# Side-chain swaps in a nanobody against a leucine-responsive regulatory protein

Target, the leucine-responsive regulatory protein of Marinomonas spartinae: MRCSETPCWQRLKRLEEEGIITDYQASLDRRKLGFGVMAFVQLTCNQHDADTTQTFEHMIQQCDNVLSCHNTTGEADFLLQVVAKDLDDYRRFVDQVLRKLPGVSAIASNMSLRELKASTRLSL

Starting nanobody, numbered sequentially rather than by an antibody scheme: QVQLQESGGGLVQPGGSLRLSCAASGSISDDTTMGWYRQPPGKQREWVATILDPDYKFYADSVKGRFAISRDNAKNTVYLQMNDLKPEDTAVYYCNADDDDGSSWGQGTQVTVSS

All structures and binding effects here are model predictions, and experiments might show otherwise.

## Design 1: Asp100Gly and Ser103Asn

The binder was modified through Asp100Gly and Ser103Asn in CDR3, and its predicted affinity rose. Ser103 had only grazed target Gln47 and Thr52, whereas the longer Asn103 hydrogen-bonded to Gln47. Gly100, like the aspartate before it, made little contact. Either the new bond or the loss of a charge may have helped. This design became the template, the best so far, on which further swaps were made until another surpassed it.

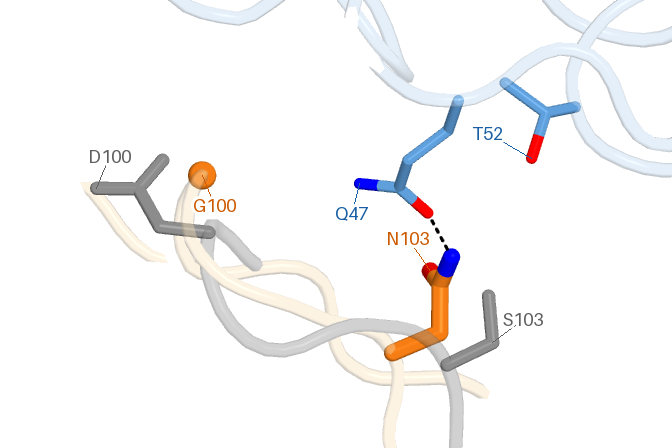
Ser103Asn and Asp100Gly near target Gln47 and Thr52, with old side chains in gray, new ones in orange and target residues in blue. These views use one predicted model apiece and draw its polar contacts as dashes; the text follows the consensus of the predictions, so the two can differ.

## Design 2: Asp53Thr and Phe58Leu

After Asp53Thr and Phe58Leu in CDR2, the binder was predicted to hold the target more tightly than the template did. Asp53 had made a backbone hydrogen bond to target Lys100; Thr53 instead rested against target Gln96, and binder Leu52 took over the bond. Leu58 covered the same target residues as phenylalanine: Met59, Gln62 and Cys63. Although binder Arg45 lost its salt bridge to target Asp51, both swaps were carried forward.

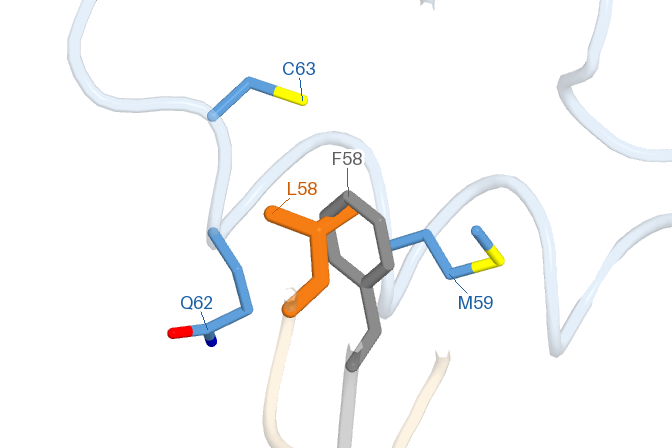
Phe58Leu beside target Met59, Gln62 and Cys63.

## Design 3: Leu52Pro and Thr53Tyr

Leu52Pro and Thr53Tyr made no appreciable difference to predicted binding. The binder shifted, with Pro52 lying against target Gln96 and Val97 rather than Val97 and Lys100, and Tyr53 reaching target Arg92. Binder Asp31 gained a salt bridge to target Arg91, but framework Trp47 lost its packing against target His58 and Gln62. Gains and losses apparently cancelled, and the template stood.

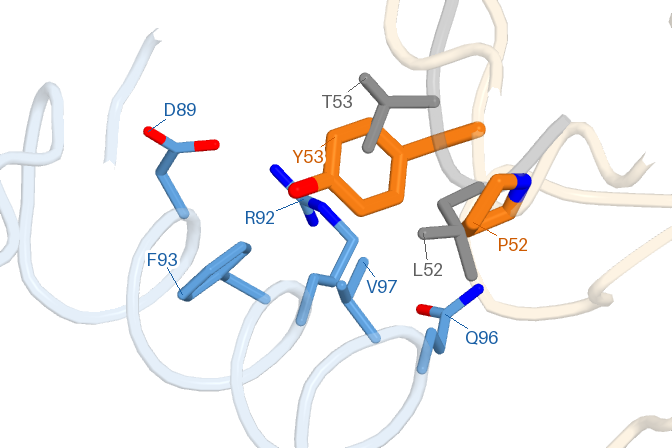
Leu52Pro and Thr53Tyr near target Arg92, Gln96 and Val97, with the old binder laid onto the new pose.

## Design 4: Leu52Ile and Tyr56Ile

With Leu52Ile and Tyr56Ile, predicted affinity fell sharply, and the binder could not be placed reliably. In the template, Leu52 had lain against target Val97 and Lys100, while Tyr56 met target Cys63, Phe93 and Val97 and hydrogen-bonded to Asn65. Isoleucine branches closer to the backbone than leucine and lacks tyrosine's ring and hydroxyl, so either swap could have spoiled the fit.

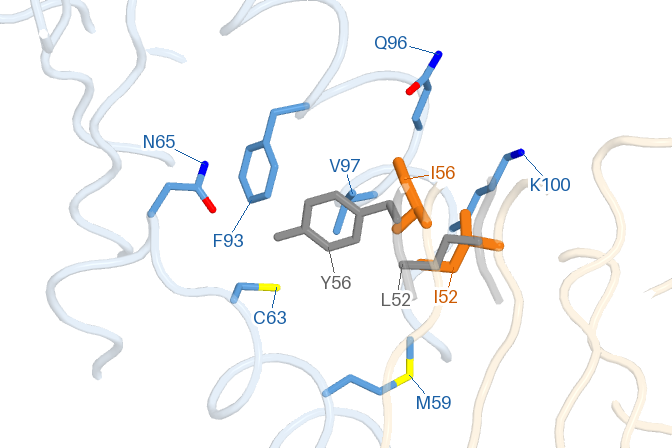
Leu52Ile and Tyr56Ile among target residues including Cys63, Asn65, Phe93, Val97 and Lys100.

## Design 5: Asp31Tyr and Thr50Gln

After Asp31Tyr and Thr50Gln, the binder's predicted hold was far looser than the template's, and no dependable pose emerged. Asp31, in CDR1, had merely brushed target Lys100, but Thr50 had sat against target Met59. A longer, polar glutamine may have suited that hydrophobic spot poorly, though the tyrosine could also have been responsible.

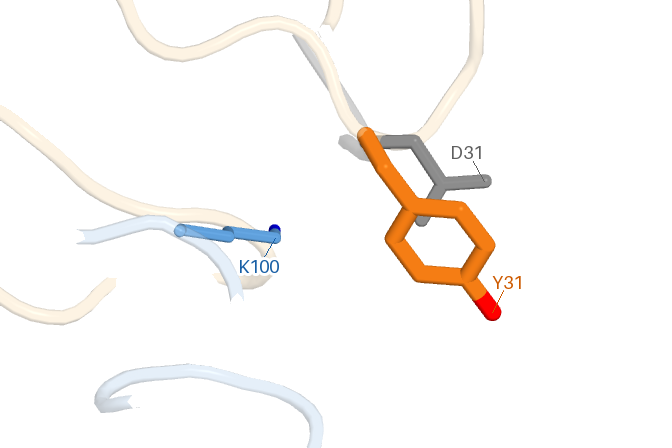
Asp31Tyr near target Lys100, with the variant laid onto the earlier design's pose.

## Design 6: Leu58Phe, Asp98Trp and Gly102Pro

Leu58Phe, Asp98Trp and Gly102Pro improved predicted binding. Asp98 had made no lasting contact, whereas Trp98 spread across the target from Lys100 to Val104, a largely nonpolar stretch suited to a broad ring. The restored Phe58 kept leucine's partners, and Pro102 only skimmed target Gln47. The pose shifted, and binder Arg45 regained its salt bridge. Tryptophan was the likeliest contributor, although it was not tested alone. All three swaps entered the template.

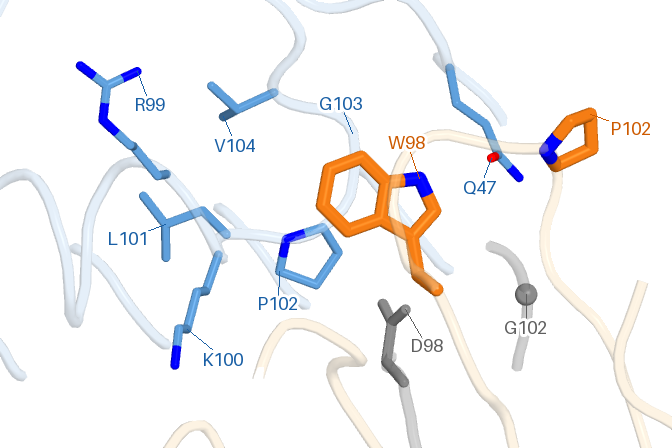
Asp98Trp and Gly102Pro near target Gln47 and the stretch from Arg99 to Val104.

## Design 7: Tyr59Phe and Asp101Glu

The binder was altered through Tyr59Phe and Asp101Glu, and its predicted affinity held steady. Binder residue 59 hydrogen-bonded to target Gln62 through its backbone, which needed no hydroxyl. Glu101, like aspartate, stayed at the fringe of target Gln47. Neither swap was kept.

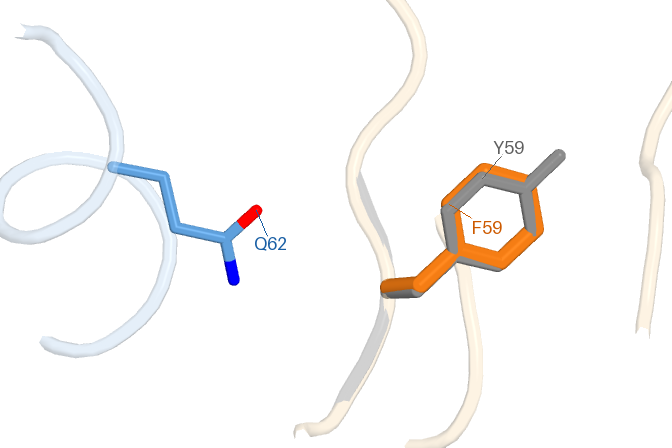
Tyr59Phe beside target Gln62.

## Design 8: Tyr59Ser, Trp98His and Pro102Asn

After Tyr59Ser, Trp98His and Pro102Asn, the binder was expected to hold on more loosely than the template. Ser59 preserved the backbone bond to target Gln62, and Asn102 remained peripheral. His98 hydrogen-bonded to target Gln47 but, of the stretch tryptophan had covered, retained only Pro102. The new bond probably did not repay the lost nonpolar contact.

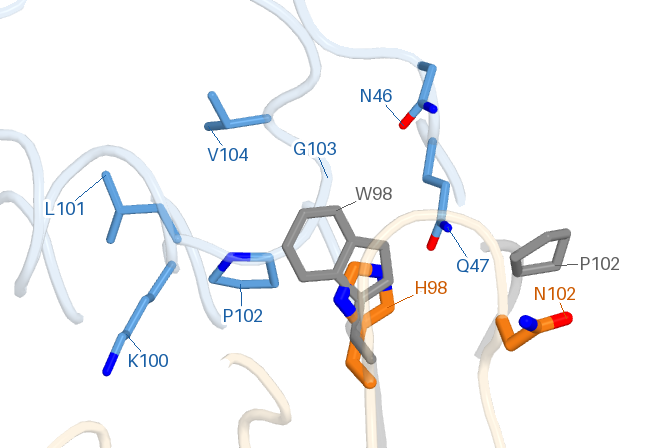
Trp98His and Pro102Asn near target Asn46, Gln47 and Lys100 to Val104.

## Design 9: Thr33Asp, Leu52Phe and Phe58Asn

Thr33Asp, Leu52Phe and Phe58Asn made predicted binding much worse, leaving the pose uncertain. Thr33 had hydrogen-bonded to the backbone of target Lys100, while Leu52 and Phe58 had shared target Met59. Added charge, added bulk and a lost hydrophobic ring were all plausible causes.

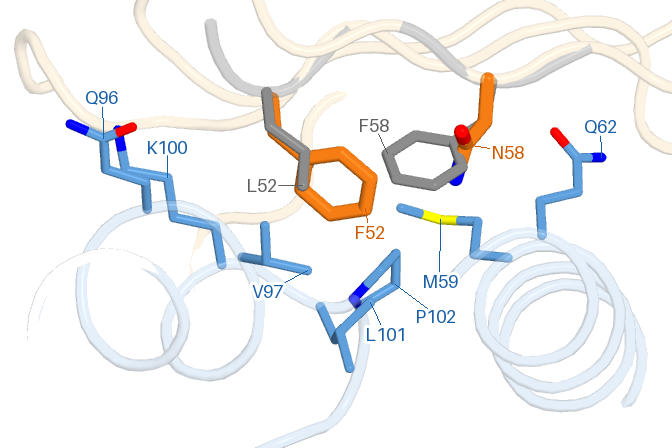
Phe58Asn and Leu52Phe near target Met59, Gln62, Val97 and Lys100, with the variant laid onto the earlier design's pose.

## Design 10: Phe58Met and Trp98Phe

When the binder received Phe58Met and Trp98Phe, its predicted affinity dropped. Met58 kept target Met59 and Gln62 but lost Cys63. Phe98 settled against target Thr52, Thr55 and Pro102, abandoning most of tryptophan's footprint. Both replacements were hydrophobic, which suggested that size and shape also mattered.

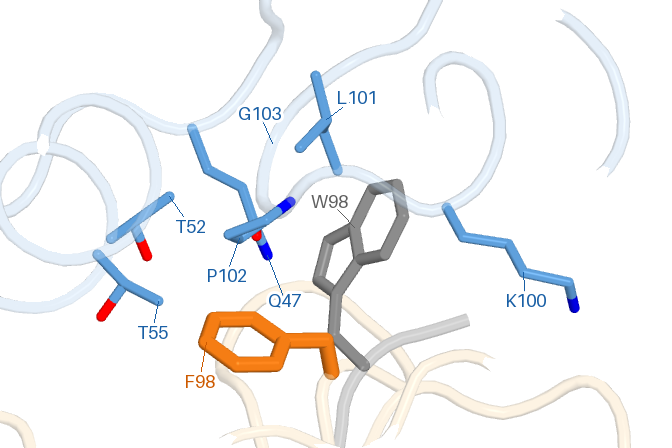
Trp98Phe near target Thr52, Thr55 and Lys100 to Gly103.

## Design 11: Tyr56Thr and Phe58Gly

After Tyr56Thr and Phe58Gly, the modelled grip was weaker than the template's. Tyr56 had lain against target Gln96 and Val97, but threonine scarcely reached Val97, and Gly58 only grazed target Met59 and Gln62. A new salt bridge between binder Asp31 and target Lys100 apparently could not make up for the missing rings.

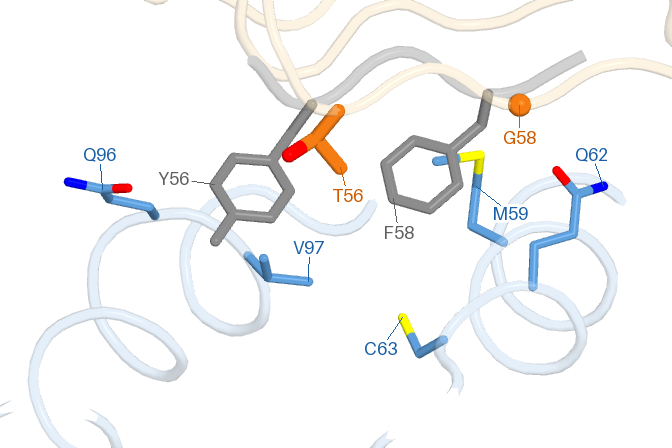
Phe58Gly and Tyr56Thr near target Met59, Gln62, Cys63, Gln96 and Val97.

## Design 12: Tyr56Thr, Phe58Leu and Trp98Met

Tyr56Thr, Phe58Leu and Trp98Met greatly weakened predicted binding, and no trustworthy complex was found. The swaps removed the rings facing target Val97, Met59 and the loop around Pro102, respectively. Leu58 had been tolerated in design 2, so the other swaps, or their combined loss of surface, seemed the likelier cause.

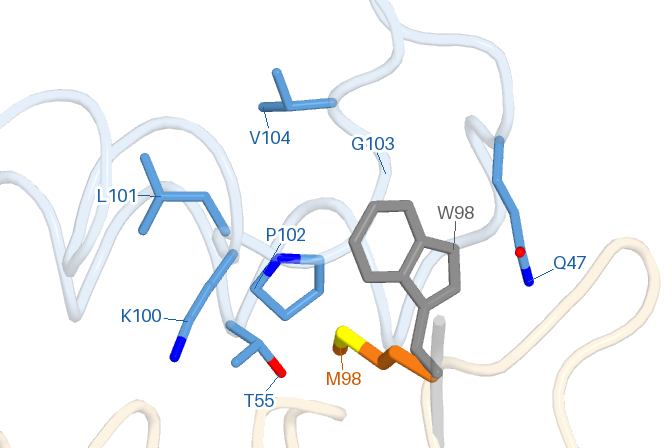
Trp98Met near target Lys100 to Val104, with the variant laid onto the earlier design's pose.

## Design 13: Leu52His, Phe58Leu and Pro102Asp

The binder was changed through Leu52His, Phe58Leu and Pro102Asp, and its computed affinity fell steeply, with no credible pose. Pro102 had made little contact, but Leu52 had nestled among target Met59, Val97 and Lys100. A polar histidine may have fitted badly there, though its effect could not be separated from the others.

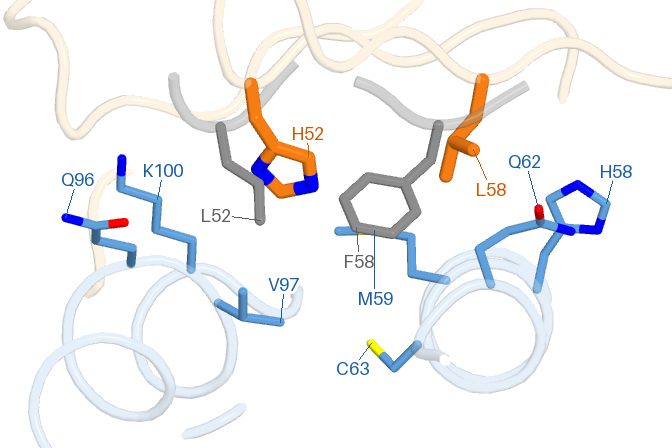
Leu52His and Phe58Leu near target Met59, Gln62, Cys63, Val97 and Lys100.

## Design 14: Phe58Trp and Asn103Asp

After Phe58Trp and Asn103Asp, the binder was predicted to hold on far more loosely than the template, and its position was unresolved. Tryptophan may have been too large for phenylalanine's place beside target Met59 and Cys63. Asn103 had hydrogen-bonded to target Thr52 and, through its backbone, Gln47. Aspartate would have brought negative charge near target Asp49 and Asp51.

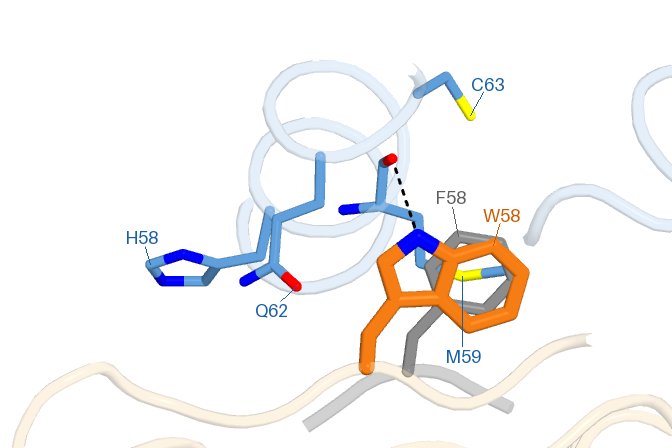
Phe58Trp beside target His58, Met59, Gln62 and Cys63.

## Design 15: Asp30Gly and Leu52Phe

Asp30Gly and Leu52Phe made the binder much poorer by prediction, without a reliable pose. Asp30 had bonded to target Lys100 through its backbone, which glycine could also do, though it might loosen the loop. As in design 9, phenylalanine may have crowded leucine's site between target Met59 and Val97.

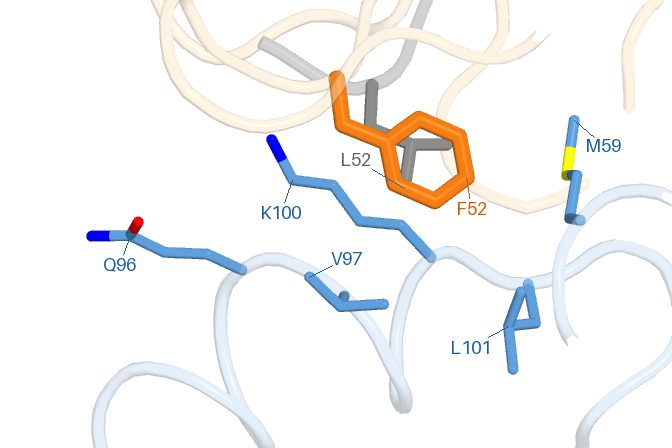
Leu52Phe among target Met59, Gln96, Val97, Lys100 and Leu101.

## Design 16: Thr33Asn, Phe58Leu and Gly100Lys

With Thr33Asn, Phe58Leu and Gly100Lys, predicted affinity declined sharply. Asn33 kept the bond to the backbone of target Lys100, and Leu58 kept phenylalanine's partners. Lysine at binder position 100 lost glycine's backbone bond to target Asn46, and binder Tyr59 lost its bond to target Gln62. These changes did not fully explain so large a drop.

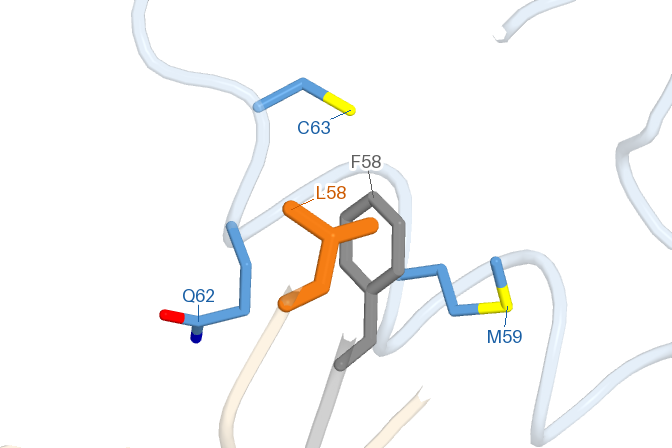
Phe58Leu against target Met59, Gln62 and Cys63.

## Design 17: Ser29Asp, Asp101Ile and Pro102Gly

After Ser29Asp, Asp101Ile and Pro102Gly, the binder's predicted hold was tighter than the template's. Residue 29 made no lasting contact before or after, and residue 102, glycine again, still only brushed target Gln47. Asp101 had also been marginal, but Ile101 formed a backbone hydrogen bond to target Asn46. The loop may have settled more favorably, although no swap was isolated. All three were carried forward.

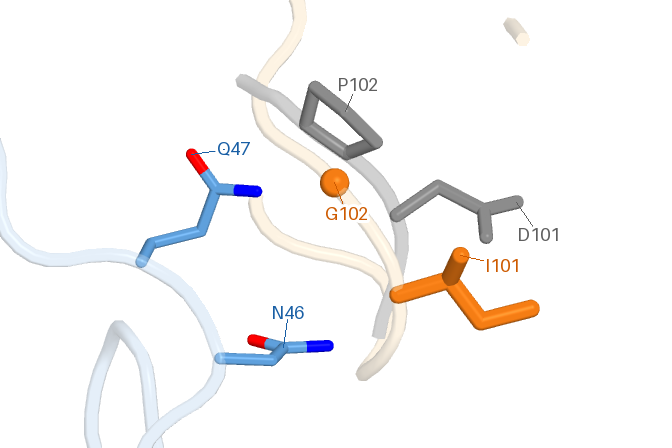
Asp101Ile and Pro102Gly near target Asn46 and Gln47.

## Design 18: Thr53Gln and Gly100Tyr

Thr53Gln and Gly100Tyr worsened predicted binding. Like their predecessors, Gln53 only skimmed target Gln96 and Lys100, and Tyr100 only skimmed target Asn46 and Val104. Binder Trp98 and Ile101 lost their hydrogen bonds to target Leu101 and Asn46, respectively. Replacing the flexible glycine may have disturbed CDR3, as it may have in design 16.

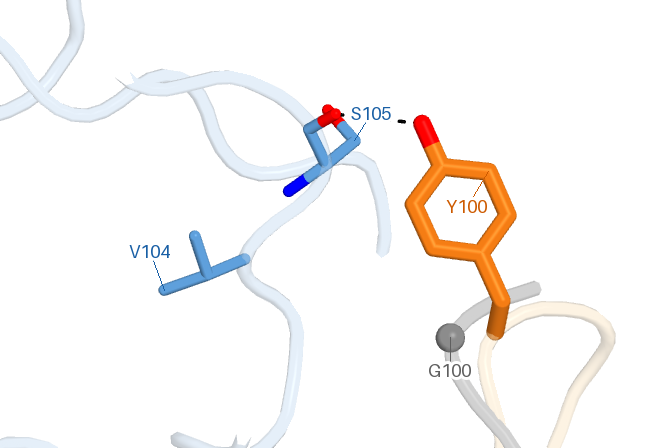
Gly100Tyr near target Val104 and Ser105.

## Design 19: Ile101Leu and Asn103Thr

The binder was modified through Ile101Leu and Asn103Thr, and its predicted affinity stayed about level. Leu101 lost the backbone bond to target Asn46, while Thr103 hydrogen-bonded to target Gln47 in place of Thr52. This edge of the interface seemed to accept alternative polar contacts, and the template was unchanged.

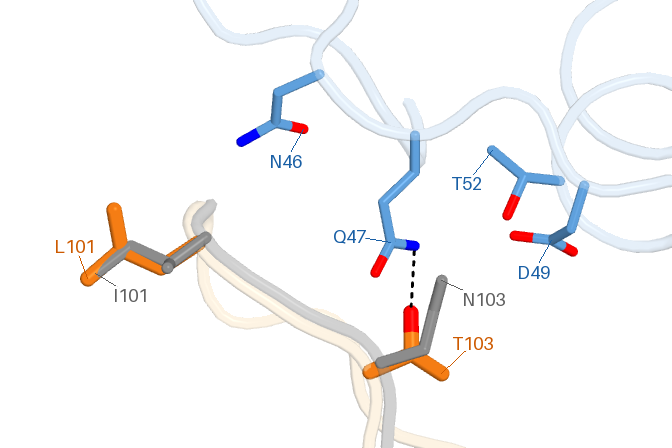
Asn103Thr and Ile101Leu near target Asn46, Gln47, Asp49 and Thr52.

## What the predictions favored

Design 17 was the best overall, with a confidently modelled interface and far better predicted binding than the start. It retained Ser29Asp, Asp53Thr, Asp98Trp, Asp100Gly, Asp101Ile and Ser103Asn.

Final sequence: QVQLQESGGGLVQPGGSLRLSCAASGSIDDDTTMGWYRQPPGKQREWVATILTPDYKFYADSVKGRFAISRDNAKNTVYLQMNDLKPEDTAVYYCNAWDGIGNSWGQGTQVTVSS

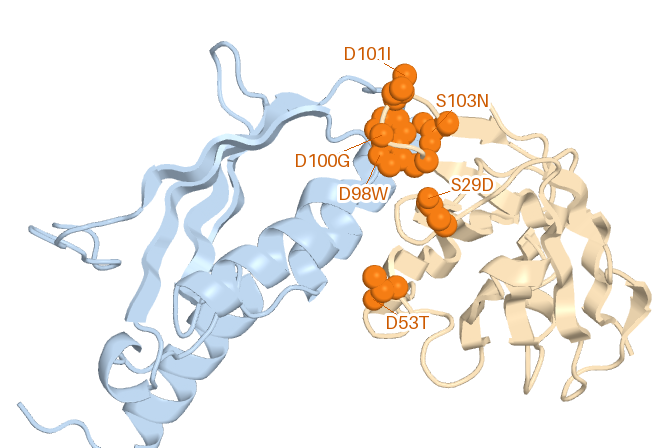
The final complex, with the target in pale blue, the binder in pale orange and side chains that differ from the start as orange spheres.

The predictions favored well-fitted hydrophobic cover for the target's helical surface around Met59 and Val97. The binder supplied it with framework Trp47, a small Thr50, leucine at 52, tyrosine at 56 and phenylalanine at 58, where leucine served in one setting. They also favored tryptophan at binder position 98, against the target loop around Pro102.

Polar contacts bordered this surface. Binder Thr33 bonded to the backbone of target Lys100, Tyr37 to target Thr55, and Arg45 to target Asp51. Near target Asn46, Gln47 and Thr52, the preferred CDR3 had glycine at 100, an uncharged residue at 101 and a small, neutral hydrogen-bonding side chain at 103.

The predictions argued against shrinking the rings at binder positions 56 and 98, putting isoleucine, phenylalanine or histidine at 52, straying from phenylalanine or leucine at 58, and adding bulk at 100 or negative charge at 103. Because swaps always came in groups, each of these preferences remained an inference.